Scientist: The target is a DUF11 domain-containing protein from Streptomycetaceae: MSRLLLSRALRAACAAVLLSAGPAAADACAAGADLAVSAADPAPVRDGGSTLLHPVVTNTGGTATAVPFTLYVHLPPGVVGTGQSPTATCTTLPHGHTVACTVPAGLAPGASATAEVRISVASGMDPEVLDGTVEAELPDDPTPDNNSSTFRITVI

The starting minibinder is: MSDRQRALNRLLRELYRAAYEIARRYDPGEETERFRRALARGRVSSRLFSRLERRIYAHPRAQREYSRPYDRNERRREAIAREAAA

A model of the two together, with the target as the first chain:
């Protein structure tokens, strides 16, 4: 490593201290992974039907995630979601409109985790566009809004 | 806006208020206050509502209290939807 990279590595050394340090040293370093989340708008859906959402969370930071994190899918009332994933454990919270997928620690820099979320829309809804949000929530994240993206549900 | 859409909007606002009143009693704090402000502006997102509900679910008594107004609200929404389909 060059001397310039050593200076930047010194600032990033908070990440290296993360595994052995107490909570104070872990404030910025506990969030050393940087999560970017997205989902394409799902296919339009008839009332009473279902469609699929494929959220993706990518670690765009320089270190692997040190702890498990949760990928949330927030749906409006009247819309129910169920999720599955090859690597995450998904549950649907009470009343059905929030899906929580827990991704294990160890998501490497540049790697992604995915889920498949079936979105079911109530019968009798008028044609309209509803908004949903995908969100990645890290433990101890002081700004939990940072890792979210909005998608549209088109009811036809 | 149709009468049906107006009724559905009223039901949605009622649900948000019920959730807020429960969260205020069991989990007062910054998240609940953020929700109150959004509700006052008429701009409650699915994300903000789901986050408030997670605060409610953290308290078993709050969750039990919330289930009744939620289920009643859902039945009323479904009844309105069935009328439109007929």
């Amino acid at each position: 490593m060059s001397r310039l990279l050593l200076s930047r590595a010194l600032r990033a050394a908070c990440a290296a201290v993360l595994l052995s340090a107490g909570p104070a040293a872990a404030d910025a370093c506990a969030a050393g992974a940087d999560l970017a989340v997205s989902a394409a708008d799902p296919a339009p859906v008839r009332d009473g039907g279902s469609t699929l959402l494929h959220p993706v969370v990518t670690n765009t930071g320089g270190t692997a995630t040190a702890v498990p994190f949760t990928l949330y899918v927030h749906l409006p009332p009247g819309v129910v979601g169920t999720g599955q994933s090859p690597t995450a454990t998904c549950t649907t919270l009470p009343h059905g409109h929030t899906v929580a997928c827990t991704v294990p620690a160890g998501l490497a820099p540049g790697a992604s985790a995915t889920a498949e979320v079936r979105i079911s829309v109530a019968s009798g809804m008028d044609p309209e566009v509803l908004d949903g949000t995908v969100e990645a929530e890290l433990p101890d994240d002081p700004t939990p809004d940072n890792n979210s993206s909005t998608f549209r549900i088109t009811v036809i | 806006m149709s009468d049906r859409q107006r009724a559905l909007n009223r039901l949605l606002r009622e649900l948000y208020r019920a959730a807020y009143e429960i969260a205020r009693r069991y989990d007062p704090g910054e998240e609940t206050e953020r929700f109150r402000r959004a509700l006052a502006r008429g701009r409650v997102s699915s994300r903000l509502f789901s986050r408030l509900e997670r605060r409610i679910y953290a308290h078993p008594r709050a969750q039990r209290e919330y289930s009744r107004p939620y289920d009643r609200n859902e039945r009323r929404r479904e009844a309105i939807a069935r009328e439109a389909a007929a």

How does it sit?

Colleague: Binder helix 3 lies across the target's strands around H74, T98 and E135. Helix 1 meets target loops at P77 and G124 to D126, and helix 4 reaches target H95. All structures and binding outcomes here are computed, with no experimental measurement behind them.

Scientist: What about L12Y/Q63R? Binder L12 in helix 1 rests on target P77, and Q63 in helix 4 grazes target P94.

Colleague: This mutant ranks higher and becomes the best design so far. Y12 keeps the P77 contact, binder Y16 joins it, and R63 settles against P94. Better coverage of both prolines may explain the gain, though neither substitution is isolated.

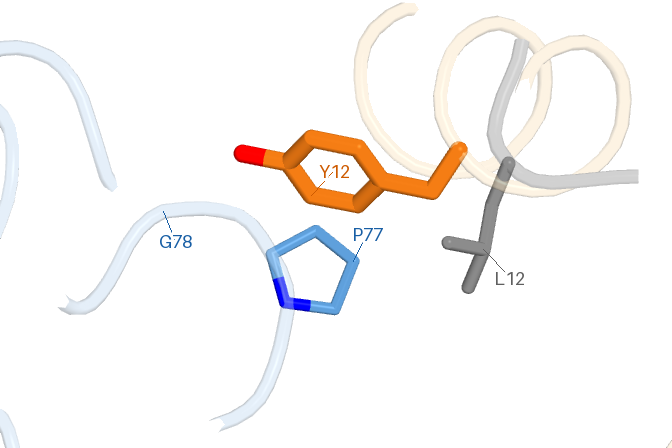
L12Y beside target P77 and G78, with the old side chain gray, the new one orange and target residues blue. The close-ups each come from a single predicted structure, whose polar contacts are dashed; some don't hold up in repeat predictions, and the text doesn't count them.

Scientist: And S46N/R54I, in helix 3? S46 hydrogen-bonds to target H74, D131 and T133, while R54 bonds to target Y72 and pairs with E137.

Colleague: Predicted binding is far weaker. N46 loses H74, and I54 touches Y72 and L93 without either polar link. Either loss could be responsible.

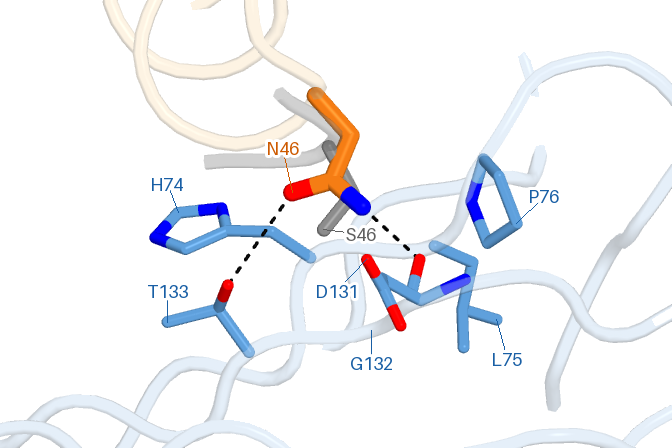
S46N with target H74, D131 and T133.

Scientist: In R47K/Y57R, also in helix 3, R47 has a salt bridge to target E135, and Y57 contacts target L93, P94 and H95.

Colleague: It ranks much lower. K47 bonds to target S148 instead of E135, and R57 retains only P94. Keeping a positive charge at 47 does not preserve the bridge.

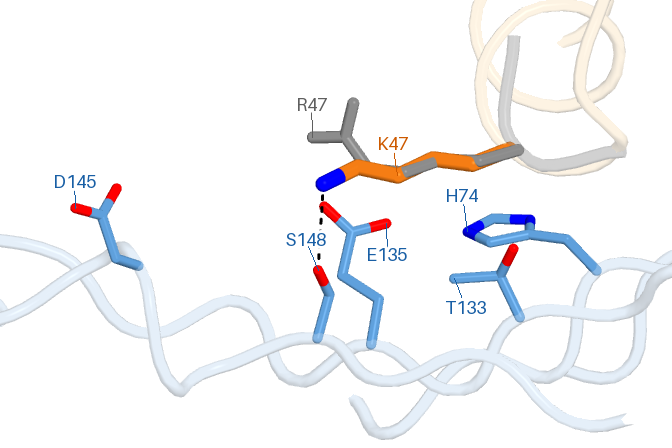
R47K with target H74, E135 and S148.

Scientist: What does R4Y do? In helix 1, R4 bonds to the backbone of target G124 and pairs with D126.

Colleague: It is expected to hurt badly. Y4 lies against target G124 and M125, but that packing apparently cannot replace the hydrogen bond and salt bridge.

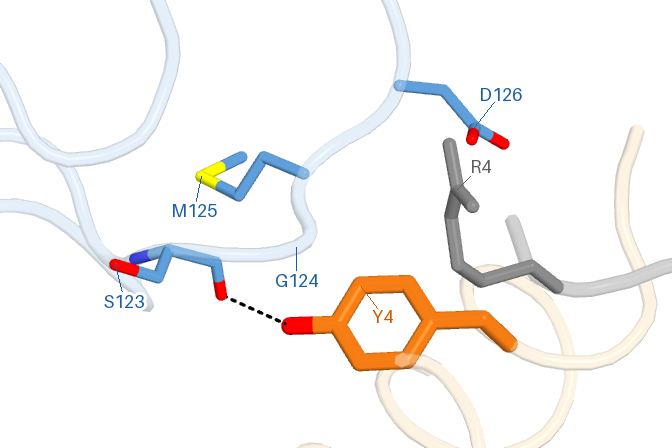
R4Y with target G124, M125 and D126.

Scientist: How about F49M? That helix 3 ring touches target P76, P77 and H97.

Colleague: It is computed to be highly unfavorable. M49 finds no lasting contact, and binder S46 loses its hold on target D131. A rigid ring probably seats this stretch better than a flexible chain.

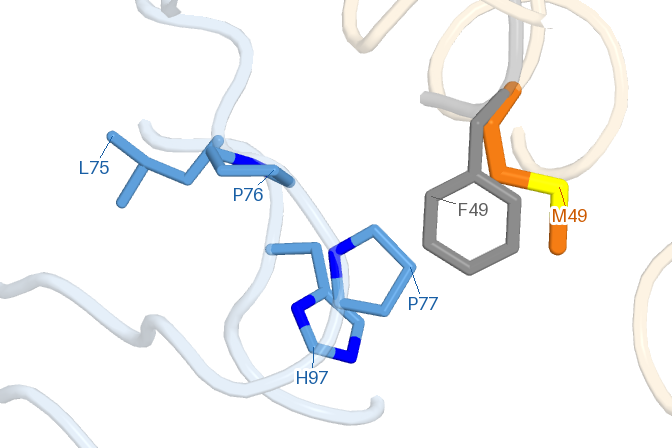
F49M with target P76, P77 and H97.

Scientist: And Y70S? From helix 4, Y70 packs against and hydrogen-bonds to target H95 and H97.

Colleague: The mutant ranks far lower, with no reliable placement on the target. Serine presumably cannot span the two histidines as tyrosine does.

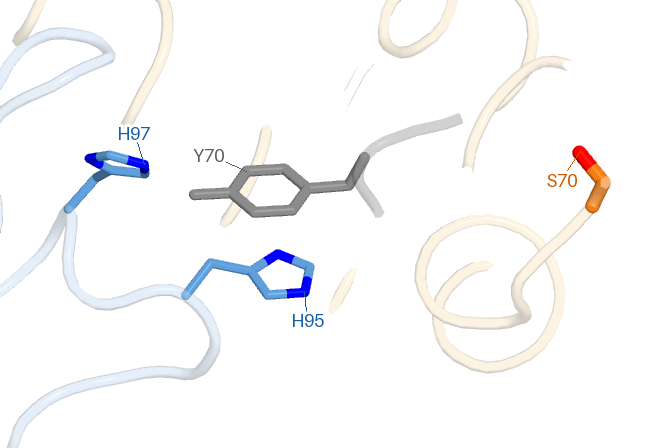
Y70S, laid onto the earlier design's pose, with target H95 and H97.

Scientist: Take R47E/S50N. R47 pairs with target E135, and S50, a turn further along, bonds to target H74 and T98.

Colleague: This is predicted to diminish binding sharply. N50 adds bonds to target H97, but E47 puts a negative charge beside E135, and binder S46 lets go of target D131. Repulsion is a plausible contributor.

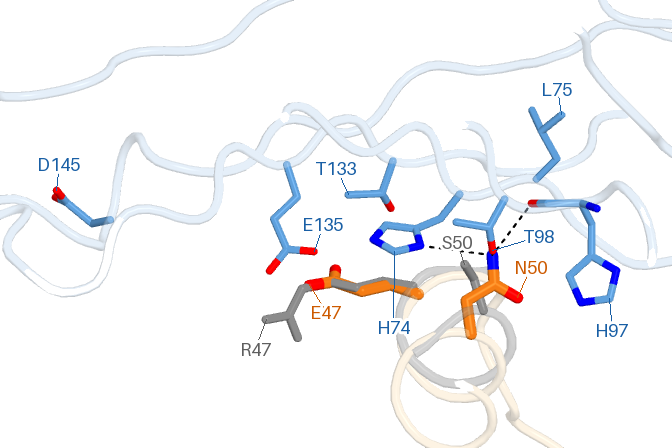
R47E/S50N with target H74, H97, T98 and E135.

Scientist: What about L8F? In helix 1, L8 only brushes target G124 and M125.

Colleague: It is predicted to boost binding, so F8 joins Y12 and R63 in the best design so far. The ring lies on G124, and binder S2 gains a backbone hydrogen bond to target D126. Glycine leaves the backbone exposed, which likely suits a flat ring.

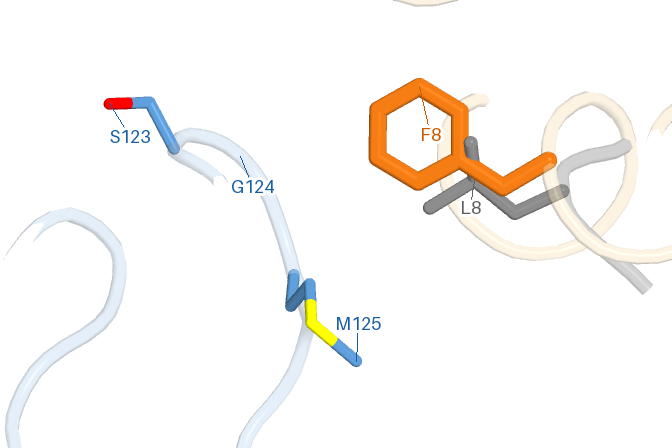
L8F with target S123, G124 and M125.

Scientist: And S46T/R47Q? S46 bonds to target H74, D131 and T133, and R47 bridges to target E135.

Colleague: Predicted binding is much weaker. T46 keeps only its bond to the D131 backbone, and neutral Q47 loses E135. Threonine's extra methyl may disturb the hydroxyl's position, but the two effects cannot be separated.

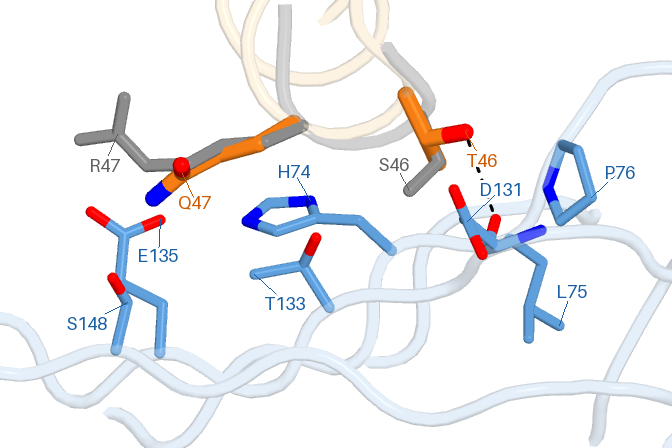
S46T/R47Q with target H74, D131, T133 and E135.

Scientist: What of S50N alone, where serine bonds to target H74 and T98?

Colleague: It ranks far lower. N50 keeps T98 and reaches the backbone of target H97, but loses the H74 bond, while binder S46 loses target T133. The longer side chain probably shifts the helix, so the earlier R47E/S50N result need not come from charge alone.

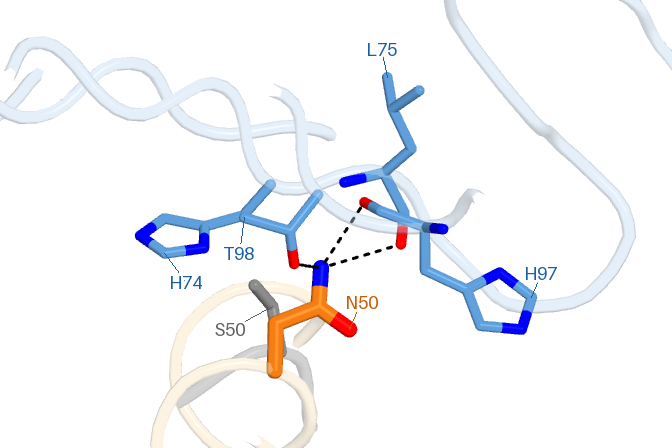
S50N with target H74, H97 and T98.

Scientist: Consider F8R/Y70F. F8 covers target G124, and Y70 bonds to target H95 and H97.

Colleague: The pair is computed to be strongly unfavorable, and no dependable binding arrangement emerges. Position 8 loses its ring and position 70 its hydroxyl, and either could matter.

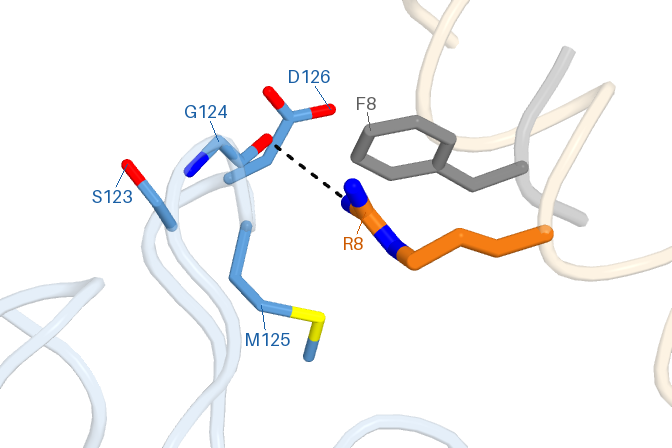
F8R with target G124, M125 and D126.

Scientist: And D71Q/R77K in helix 4? Binder D71 skims target H95, and binder R77 skims target A122 and S123.

Colleague: It ranks much lower. Q71 makes no persistent contact, K77 just reaches target G78, and binder R54 slips off target T98. These small changes do not explain so large a drop.

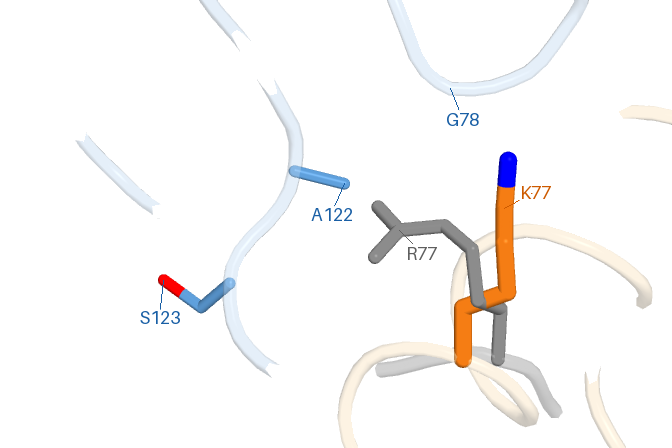
R77K with target G78, A122 and S123.

Scientist: How does S46E fare? The serine nestles against target H74, L75, P76 and D131.

Colleague: It is expected to hurt greatly, and the binder's placement becomes uncertain. Glutamate would bring bulk and negative charge next to D131. With the asparagine and threonine mutants, this suggests a site with little room beyond serine.

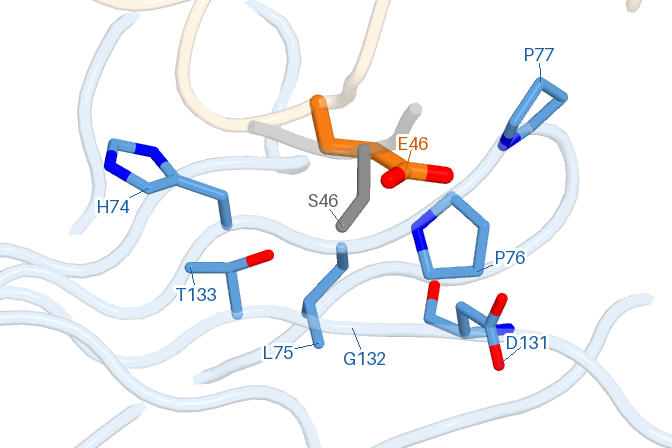
S46E with target H74, L75, P76 and D131.

Scientist: What about R47Y/R51K? R47 pairs with target E135, and its helix 3 neighbor R51 with both E135 and E137.

Colleague: Predicted binding is weaker. Y47 hydrogen-bonds to E135, and K51 bridges only to E135. Binder R54 picks up that glutamate too, but apparently does not make up for the lost charge pairs.

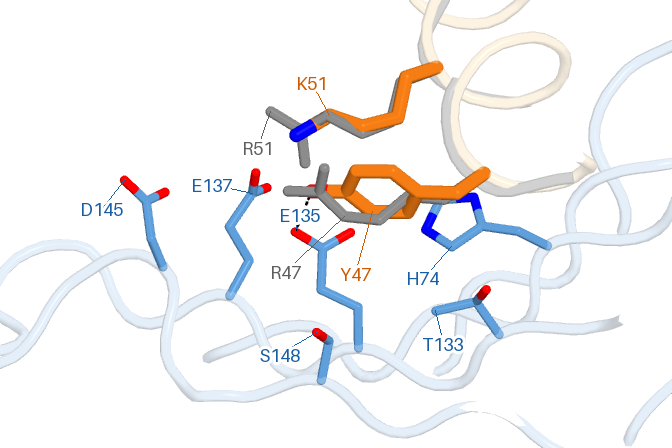
R47Y/R51K with target H74, T133, E135 and E137.

Scientist: And R47M alone? Besides its salt bridge, R47 lies against target H74 and T133.

Colleague: It ranks lower. M47 preserves that packing but loses E135, and binder R51 loses target E137. Every replacement at 47 gives up the bridge, suggesting that arginine's charged tip matters as well as its length.

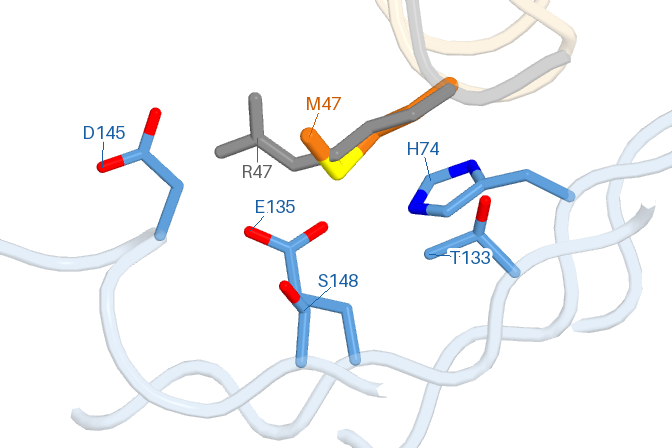
R47M with target H74, T133 and E135.

Scientist: Take Q5E/F49V. Q5 in helix 1 bonds to the backbone of target D126, and F49 touches target P77 and H97.

Colleague: This is predicted to diminish binding severely. E5 sits near the like charges of target D126 and E128, and V49, like methionine earlier, holds no stable contact. Repulsion and lost packing may both contribute.

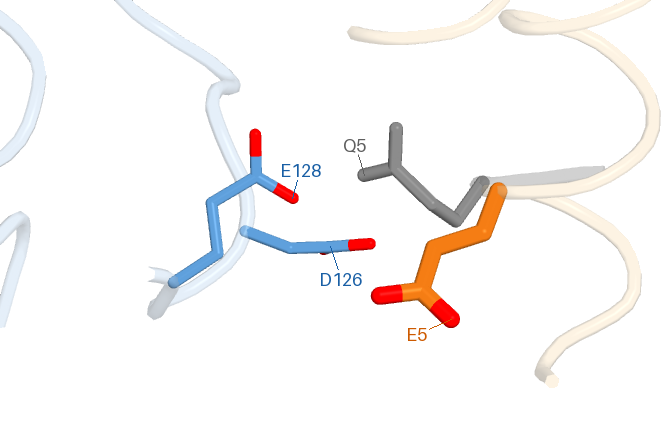
Q5E with target D126 and E128, the old binder laid onto the new pose.

Scientist: What does S50D do, in place of serine's bonds to target H74 and T98?

Colleague: It ranks far lower, with no trustworthy pose. As with asparagine, the side chain may be too large, and burying a charge could add to the cost.

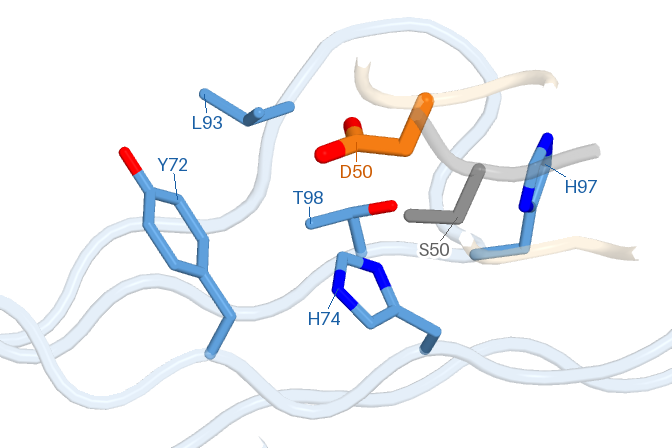
S50D with target H74, H97 and T98.

Scientist: And Y57F? Y57 rests on target L93 and P94, and hydrogen-bonds to the P94 backbone and H95.

Colleague: It is computed to be favorable and is kept. F57 packs against all three residues, binder E53 gains a bond to H95, and binder R63 contacts P94. Together with the arginine mutant, this suggests that the ring matters here and the hydroxyl is dispensable.

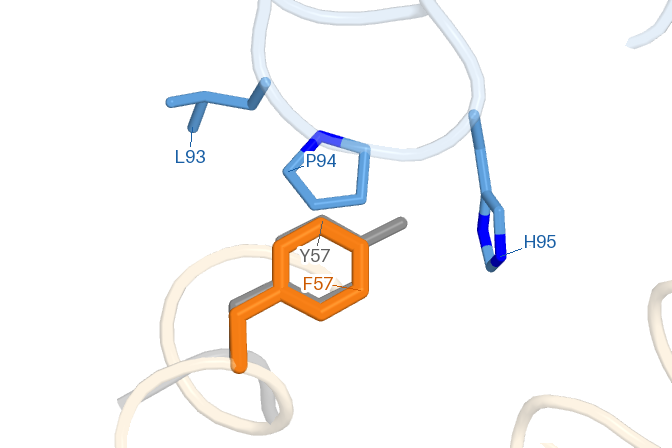
Y57F with target L93, P94 and H95.

Scientist: Which design comes out best overall?

Colleague: L8F/L12Y/Y57F/Q63R, which ranks far higher than the start and has a confidently predicted interface: MSDRQRAFNRLYRELYRAAYEIARRYDPGEETERFRRALARGRVSSRLFSRLERRIFAHPRARREYSRPYDRNERRREAIAREAAA

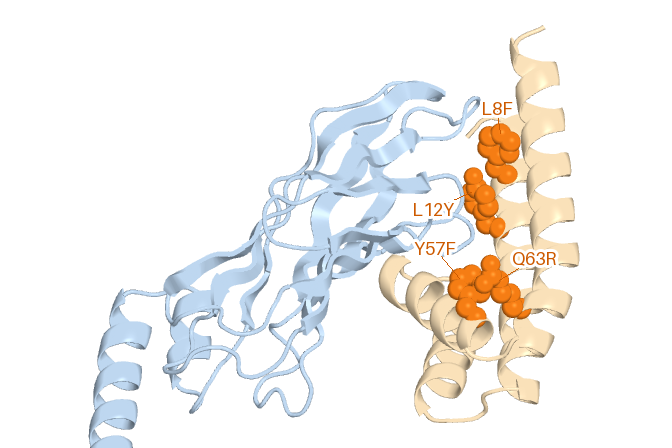
The final complex, with the target pale blue, the binder pale orange and side chains that differ from the start as orange spheres.

Scientist: So what does this target want from a binder?

Colleague: The predictions favor a small polar core in helix 3, with serines at binder 46 and 50 bonding to target H74, D131, T133 and T98. They favor arginines facing the acidic patches: binder 47, 51 and 54 toward target E135 and E137, and binder 4 toward target D126.

Around that core, they favor rings against target loops: binder F8 on G124, F49 on P76, P77 and H97, F57 on L93 to H95, and Y70 on H95 and H97. Binder Y12 on target P77 and R63 on target P94 are supported only as a pair.

They disfavor enlarging either serine, replacing those arginines, removing the rings, or placing acidic side chains near the target's own, although several of these lessons rest on double mutants.